User: How does this minibinder sit on its target, a PilZ domain-containing protein from Bradyrhizobium?

Target: MEFERRSVTRTMISKKALLFFDAQRGVLTCRVQDVTNSGAGIELHDLNLLPLNFELTFDNFHTIRECRVIWRQGDFVGVAFQN

Starting design: REREIARRMREKVSEYIERTGSMREAYQRAFAEVSAGMSEEEKEEAEDIAADEVEAVFYEELRRANQ

The two are predicted to dock like this:
Amino acid sequence: MEFERRSVTRTMISKKALLFFDAQRGVLTCRVQDVTNSGAGIELHDLNLLPLNFELTFDNFHTIRECRVIWRQGDFVGVAFQN
Amino acid sequence: REREIARRMREKVSEYIERTGSMREAYQRAFAEVSAGMSEEEKEEAEDIAADEVEAVFYEELRRANQ
């Protein structure tokens, strides 16, 4: 649950997504909870498989975001978009 | 209907992984075939199912590798 404050640019979307890693041989589902121009908060329950860099799509490959992990807490991960 | 989408995705993803070596490319090719003829609303529903199935294929590969 998230309450956004005054300087918020974050969009709450709660959307199922795919992420890819290890030269696109690894794949996990996740849920993108919120998105900004520069990053996203995502939820997945097998964080120990997730490398520091991965590709993310939540619009069926219309866009593909290159992500780097900034923080991890519980089942949640904050990422910075690199592209 | 949902089980049929999942079954077709597993079948096609397995086929395309053998050809391409890329789970991302295999998913894209498989979903294009499975979703052919669907409306945009039907595709959104099918994407949800397809994503879960492809992840399951990956977990099965991990389990097999640990044997």
């Amino acid at each position: 649950m998230e309450f956004e404050r005054r300087s918020v640019t974050r969009t709450m979307i709660s959307k199922k997504a795919l992420l890819f890693f290890d030269a696109q041989r690894g794949v996990l589902t996740c849920r993108v909870q919120d998105v900004t121009n520069s990053g996203a908060g995502i939820e997945l329950h097998d964080l120990n498989l997730l490398p520091l860099n991965f590709e993310l799509t939540f619009d069926n490959f219309h866009t593909i975001r290159e992500c780097r992990v900034i923080w991890r807490q519980g089942d949640f991960v904050g990422v910075a978009f690199q592209n | 209907r949902e089980r049929e989408i999942a079954r077709r995705m597993r079948e096609k993803v397995s086929e395309y992984i053998e050809r391409t070596g890329s789970m991302r490319e295999a998913y894209q090719r498989a979903f294009a075939e499975v979703s052919a003829g669907m409306s945009e609303e039907e595709k959104e529903e099918a994407e949800d199912i397809a994503a879960d199935e492809v992840e399951a294929v990956f977990y099965e590969e991990l389990r097999r590798a640990n044997q």

Reply: Its second and third helices lie across the target's strands, covering nonpolar target residues such as Leu18, Phe20, Val27 and Leu28, along with Phe61 in a loop. Binder Asp48 and Asp52 form salt bridges with target Lys16. Every structure and outcome here is computed, not measured.

User: What does Met23Leu do? Binder Met23 rests against target Phe20, Arg25 and Val27.

Reply: The predicted effect is neutral, so methionine stays. Leucine loses Phe20 but keeps the other contacts, including a backbone hydrogen bond to target Gln24, which may be enough.

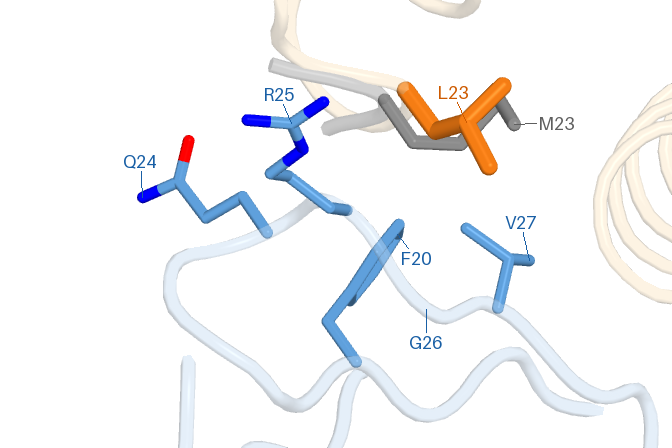
Met23Leu beside target Phe20, Arg25 and Val27, with the old side chain gray, the new one orange and target residues blue. Dashes in these pictures mark polar contacts in a single prediction; the text goes by what most predictions agree on, which may be fewer bonds.

User: And Tyr59Phe, where the binder's third helix meets target Leu28 and Leu49?

Reply: The prediction hardly moves, and tyrosine remains. Phenylalanine covers both leucines and touches target Asp46, suggesting the hydroxyl is dispensable.

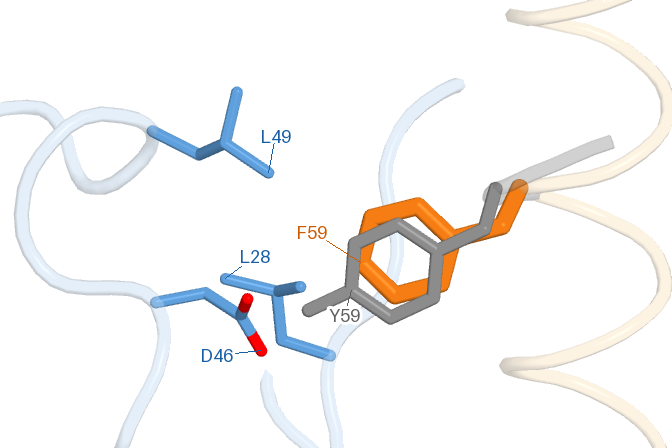
Tyr59Phe with target Leu28, Asp46 and Leu49.

User: Binder Glu47 touches target Asn60 and hydrogen-bonds to it. What about Glu47Leu?

Reply: This substitution has a negative predicted effect and is dropped. Leucine still touches Asn60 but cannot make that bond, a likely cost. Binder Asp48, Val54 and Phe58 also lose some packing, though binder Ile17 gains contact with target Arg25.

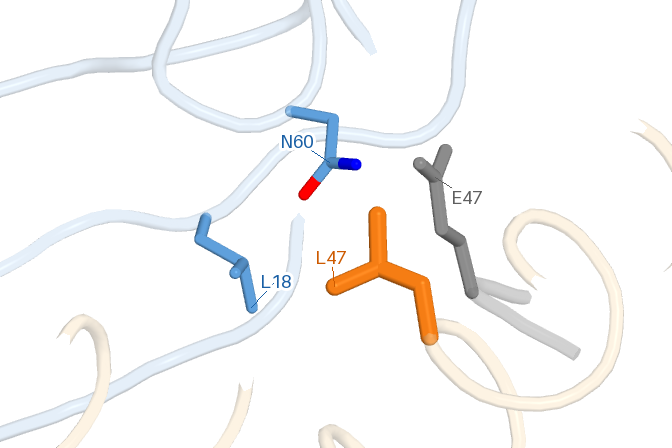
Glu47Leu with target Leu18 and Asn60.

User: How does Phe58Ile fare? The binder's ring lies against target Phe21, Gly26, Val27 and Leu28.

Reply: The predicted effect is strongly negative, leaving the starting design as the running best. The variant cannot be placed reliably, so its contacts are unknown. A smaller, branched side chain may be unable to replace the broad ring.

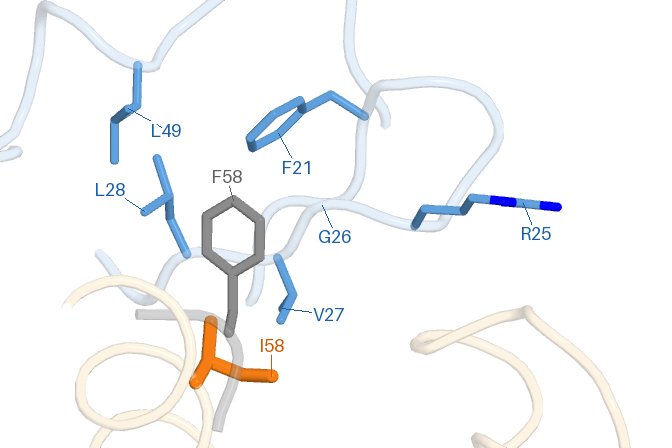
Phe58Ile with target Phe21, Gly26, Val27 and Leu28.

User: What about Arg24Met in the second helix? Binder Arg24 touches target Phe20 and Phe61 and forms a salt bridge with target Glu55.

Reply: Here the predicted effect is positive, and Met24 enters the running best. It gives up the salt bridge but touches all three residues, plus target Gln24 and Ile64. A flexible nonpolar chain probably suits this largely hydrophobic patch.

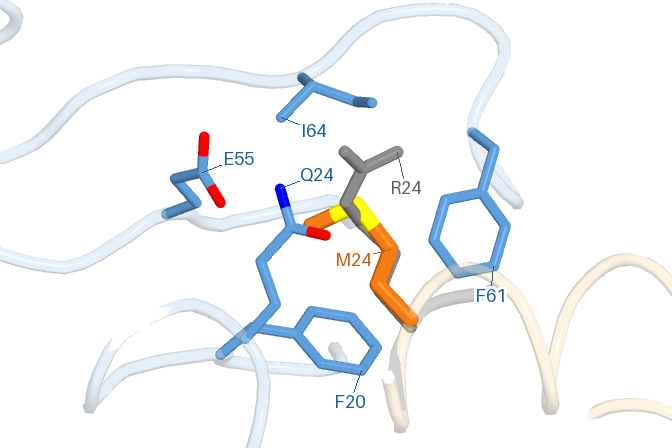
Arg24Met with target Phe20, Gln24, Glu55, Phe61 and Ile64.

User: What if Met24Asn replaces that methionine on the same patch?

Reply: Methionine stays, because the predicted effect is negative. Asparagine touches target Phe20 and hydrogen-bonds to target Glu55, but loses Gln24, Phe61 and Ile64. Nonpolar coverage seems worth more here than polar pairing.

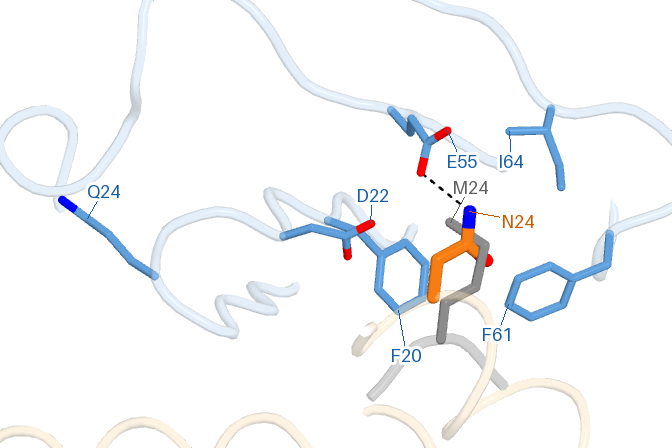
Met24Asn with target Phe20, Glu55, Phe61 and Ile64.

User: Binder Gln28 leans on target Phe61. What comes of Gln28Leu?

Reply: A positive predicted effect carries it into the running best. Leucine meets the same ring, plausibly as a better hydrophobic partner. Elsewhere, binder Asp48 gains a backbone hydrogen bond with target Lys16, and binder Met24 leaves target Glu55.

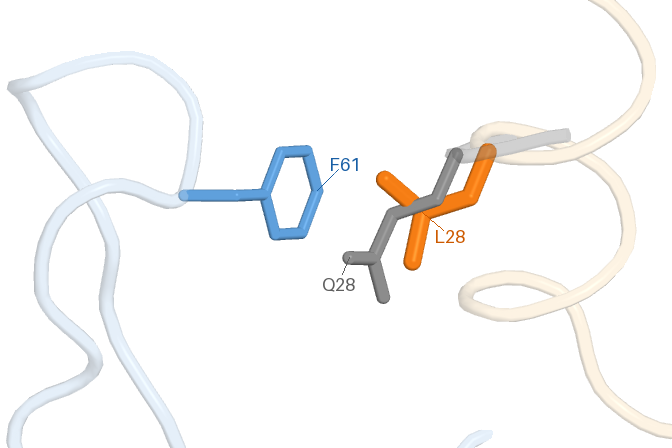
Gln28Leu with target Phe61.

User: And Val54Ile, where the binder touches target Val27?

Reply: The predicted effect is neutral, so valine is retained. Isoleucine touches Val27 too, and its extra carbon finds no new partner.

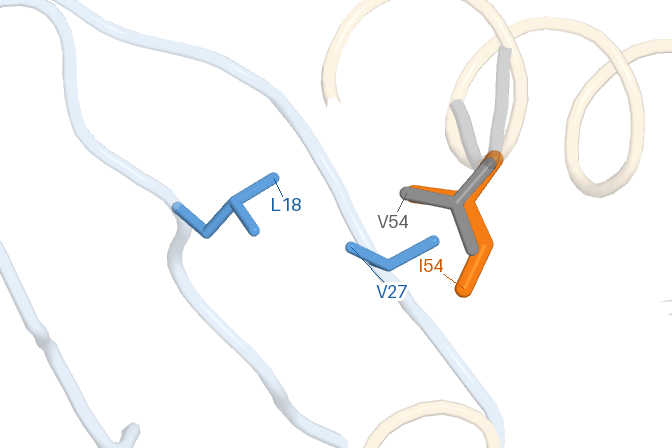
Val54Ile with target Leu18 and Val27.

User: What does Val54Leu do at that contact with target Val27?

Reply: It comes out level with the running best, which keeps valine. Leucine holds Val27 and reaches target Phe20; the contacts do not explain why this brings no gain.

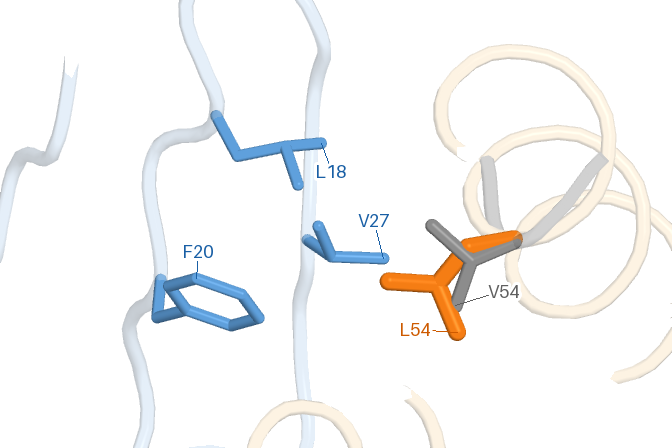
Val54Leu with target Leu18, Phe20 and Val27.

User: Binder Tyr27 sits against target Leu18 and Phe61. How does Tyr27Phe do?

Reply: Its predicted effect is strongly negative, and tyrosine stays. The ring keeps both partners and adds target Phe20, so local contacts do not explain the drop. However, binder residues 22 to 24 lose their hold on target Gln24, while new contacts form with target Asp22 and Arg25. That rearrangement may be responsible.

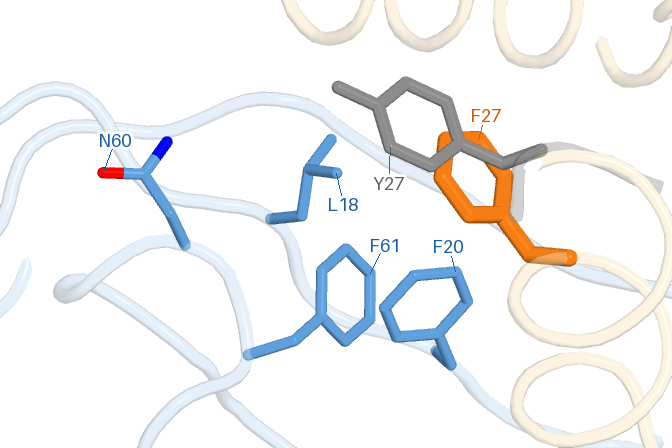
Tyr27Phe with target Leu18, Phe20 and Phe61.

User: What about Ala51Met? Binder Ala51 touches target Leu18.

Reply: The predicted effect is positive, so Met51 joins Met24 and Leu28 in the running best. It spans target Lys16, Ala17 and Leu18, probably filling space that alanine leaves open, although binder Glu47 packs less against target Asn60.

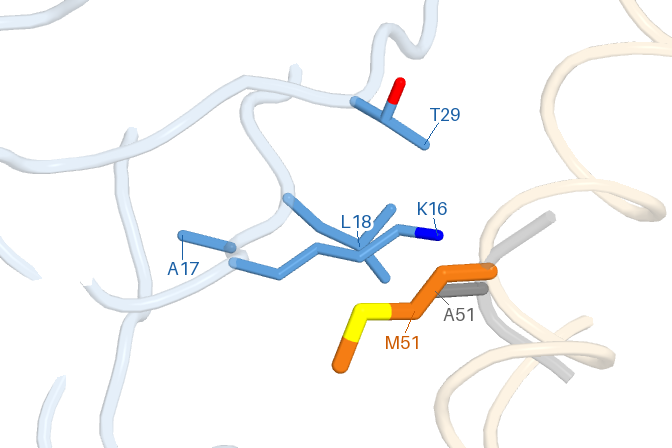
Ala51Met with target Lys16, Ala17 and Leu18.

User: And Phe58Glu, replacing the binder's ring against target Phe21, Gly26, Val27 and Leu28?

Reply: This trial has a strongly negative predicted effect and is set aside. Glutamate retains only Gly26 and Val27, and binder Tyr59 loses target Leu28 and Leu49. Removing the ring and putting charge on a nonpolar surface probably both hurt.

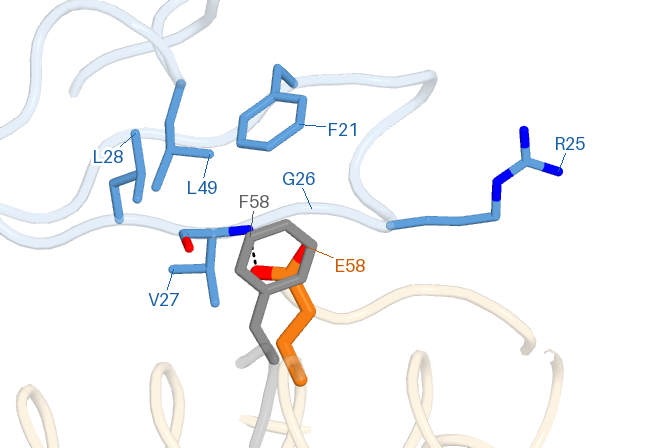
Phe58Glu with target Phe21, Gly26, Val27, Leu28 and Leu49.

User: Binder Asp48 has a salt bridge and a backbone hydrogen bond with target Lys16. What does Asp48Gln do?

Reply: Little change is predicted, and aspartate remains. Glutamine keeps only the hydrogen bond. The bridge may be expendable because binder Asp52 also pairs with that lysine.

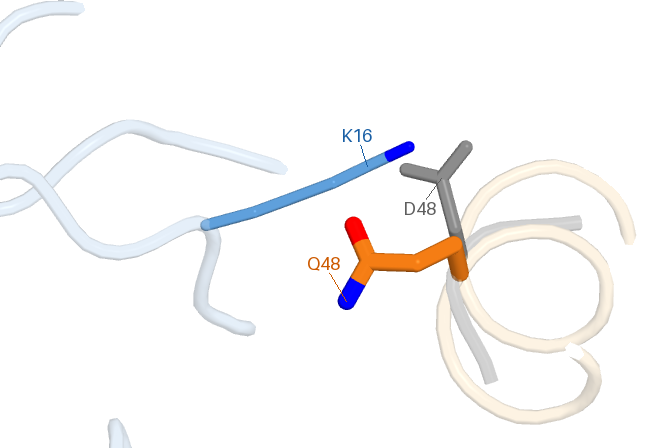
Asp48Gln with target Lys16.

User: What about Arg7Glu? Binder Arg7, in the first helix, has no consistent target contact.

Reply: The predicted effect is neutral, so arginine stays. Glutamate finds no lasting partner on the target either, presumably why reversing the charge matters little.

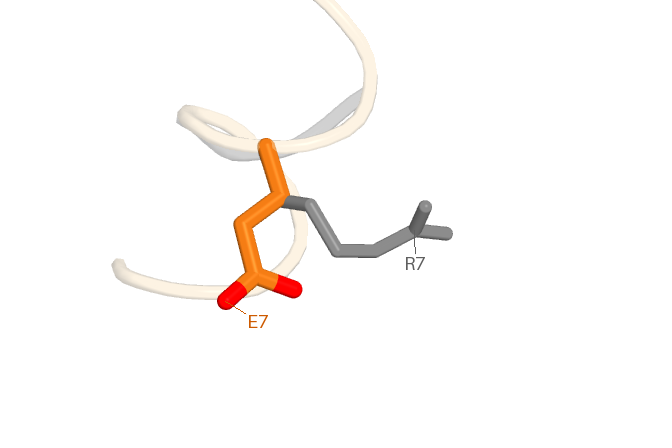
Arg7Glu, with no target residue near enough to draw.

User: Binder Tyr59 now hydrogen-bonds to target Asp46 besides touching target Leu28 and Leu49. How does Tyr59Leu fare?

Reply: With a neutral predicted effect, it is not adopted. Leucine loses the bond and only grazes the two leucines, suggesting this position contributes little.

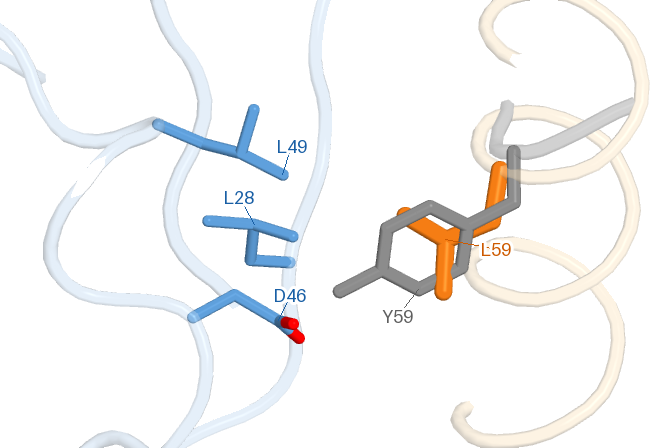
Tyr59Leu with target Leu28, Asp46 and Leu49.

User: What does Phe58Tyr do where the binder meets target Phe21, Gly26, Val27 and Leu28?

Reply: The predicted effect is neutral, and phenylalanine stays. Tyrosine trades target Leu28 for Arg25 and keeps the rest. Set beside isoleucine and glutamate, this suggests the aromatic ring is what matters.

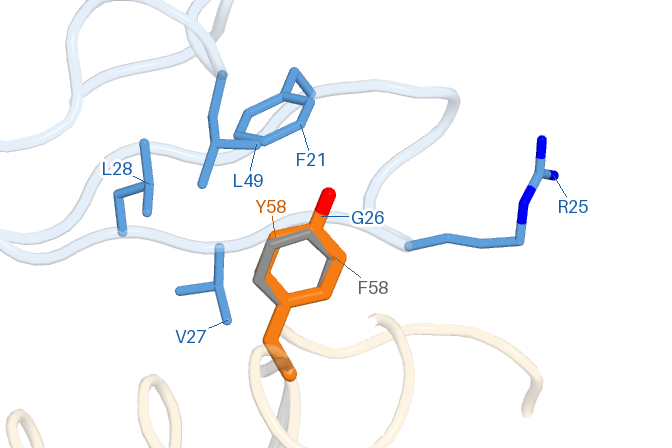
Phe58Tyr with target Phe21, Arg25, Gly26 and Val27.

User: Which design is best overall?

Reply: The one carrying Arg24Met + Gln28Leu + Ala51Met. It is predicted to be far better than the start, with a confidently modelled interface.

Final design: REREIARRMREKVSEYIERTGSMMEAYLRAFAEVSAGMSEEEKEEAEDIAMDEVEAVFYEELRRANQ

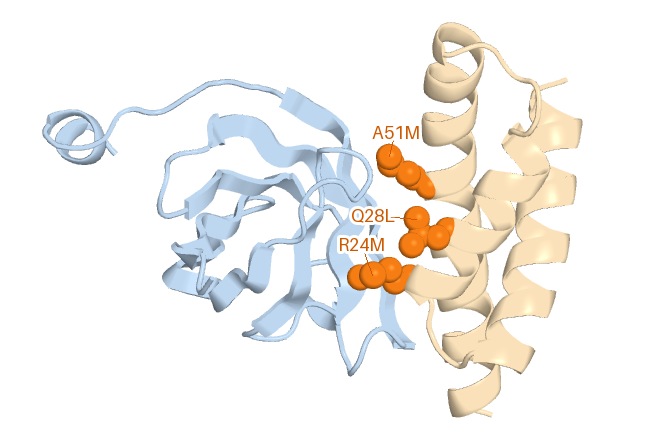
The final complex, with the target pale blue, the binder pale orange and the side chains from Arg24Met + Gln28Leu + Ala51Met as orange spheres.

User: What does this target want from a binder?

Reply: The predictions favor nonpolar side chains on its exposed hydrophobic surface: methionine at binder position 24 against target Phe20, Phe61 and Ile64, leucine at 28 against target Phe61, and methionine at 51 across target Lys16 to Leu18. They also favor keeping the binder's aromatic ring at 58, tyrosine at 27, and glutamate at 47 for its hydrogen bond to target Asn60.

Binder positions 7, 23, 48, 54 and 59 tolerate the substitutions tried without improving. The changes to avoid are removing the ring at 58, shortening 24 to a polar asparagine, putting leucine at 47, and treating phenylalanine as interchangeable with tyrosine at 27.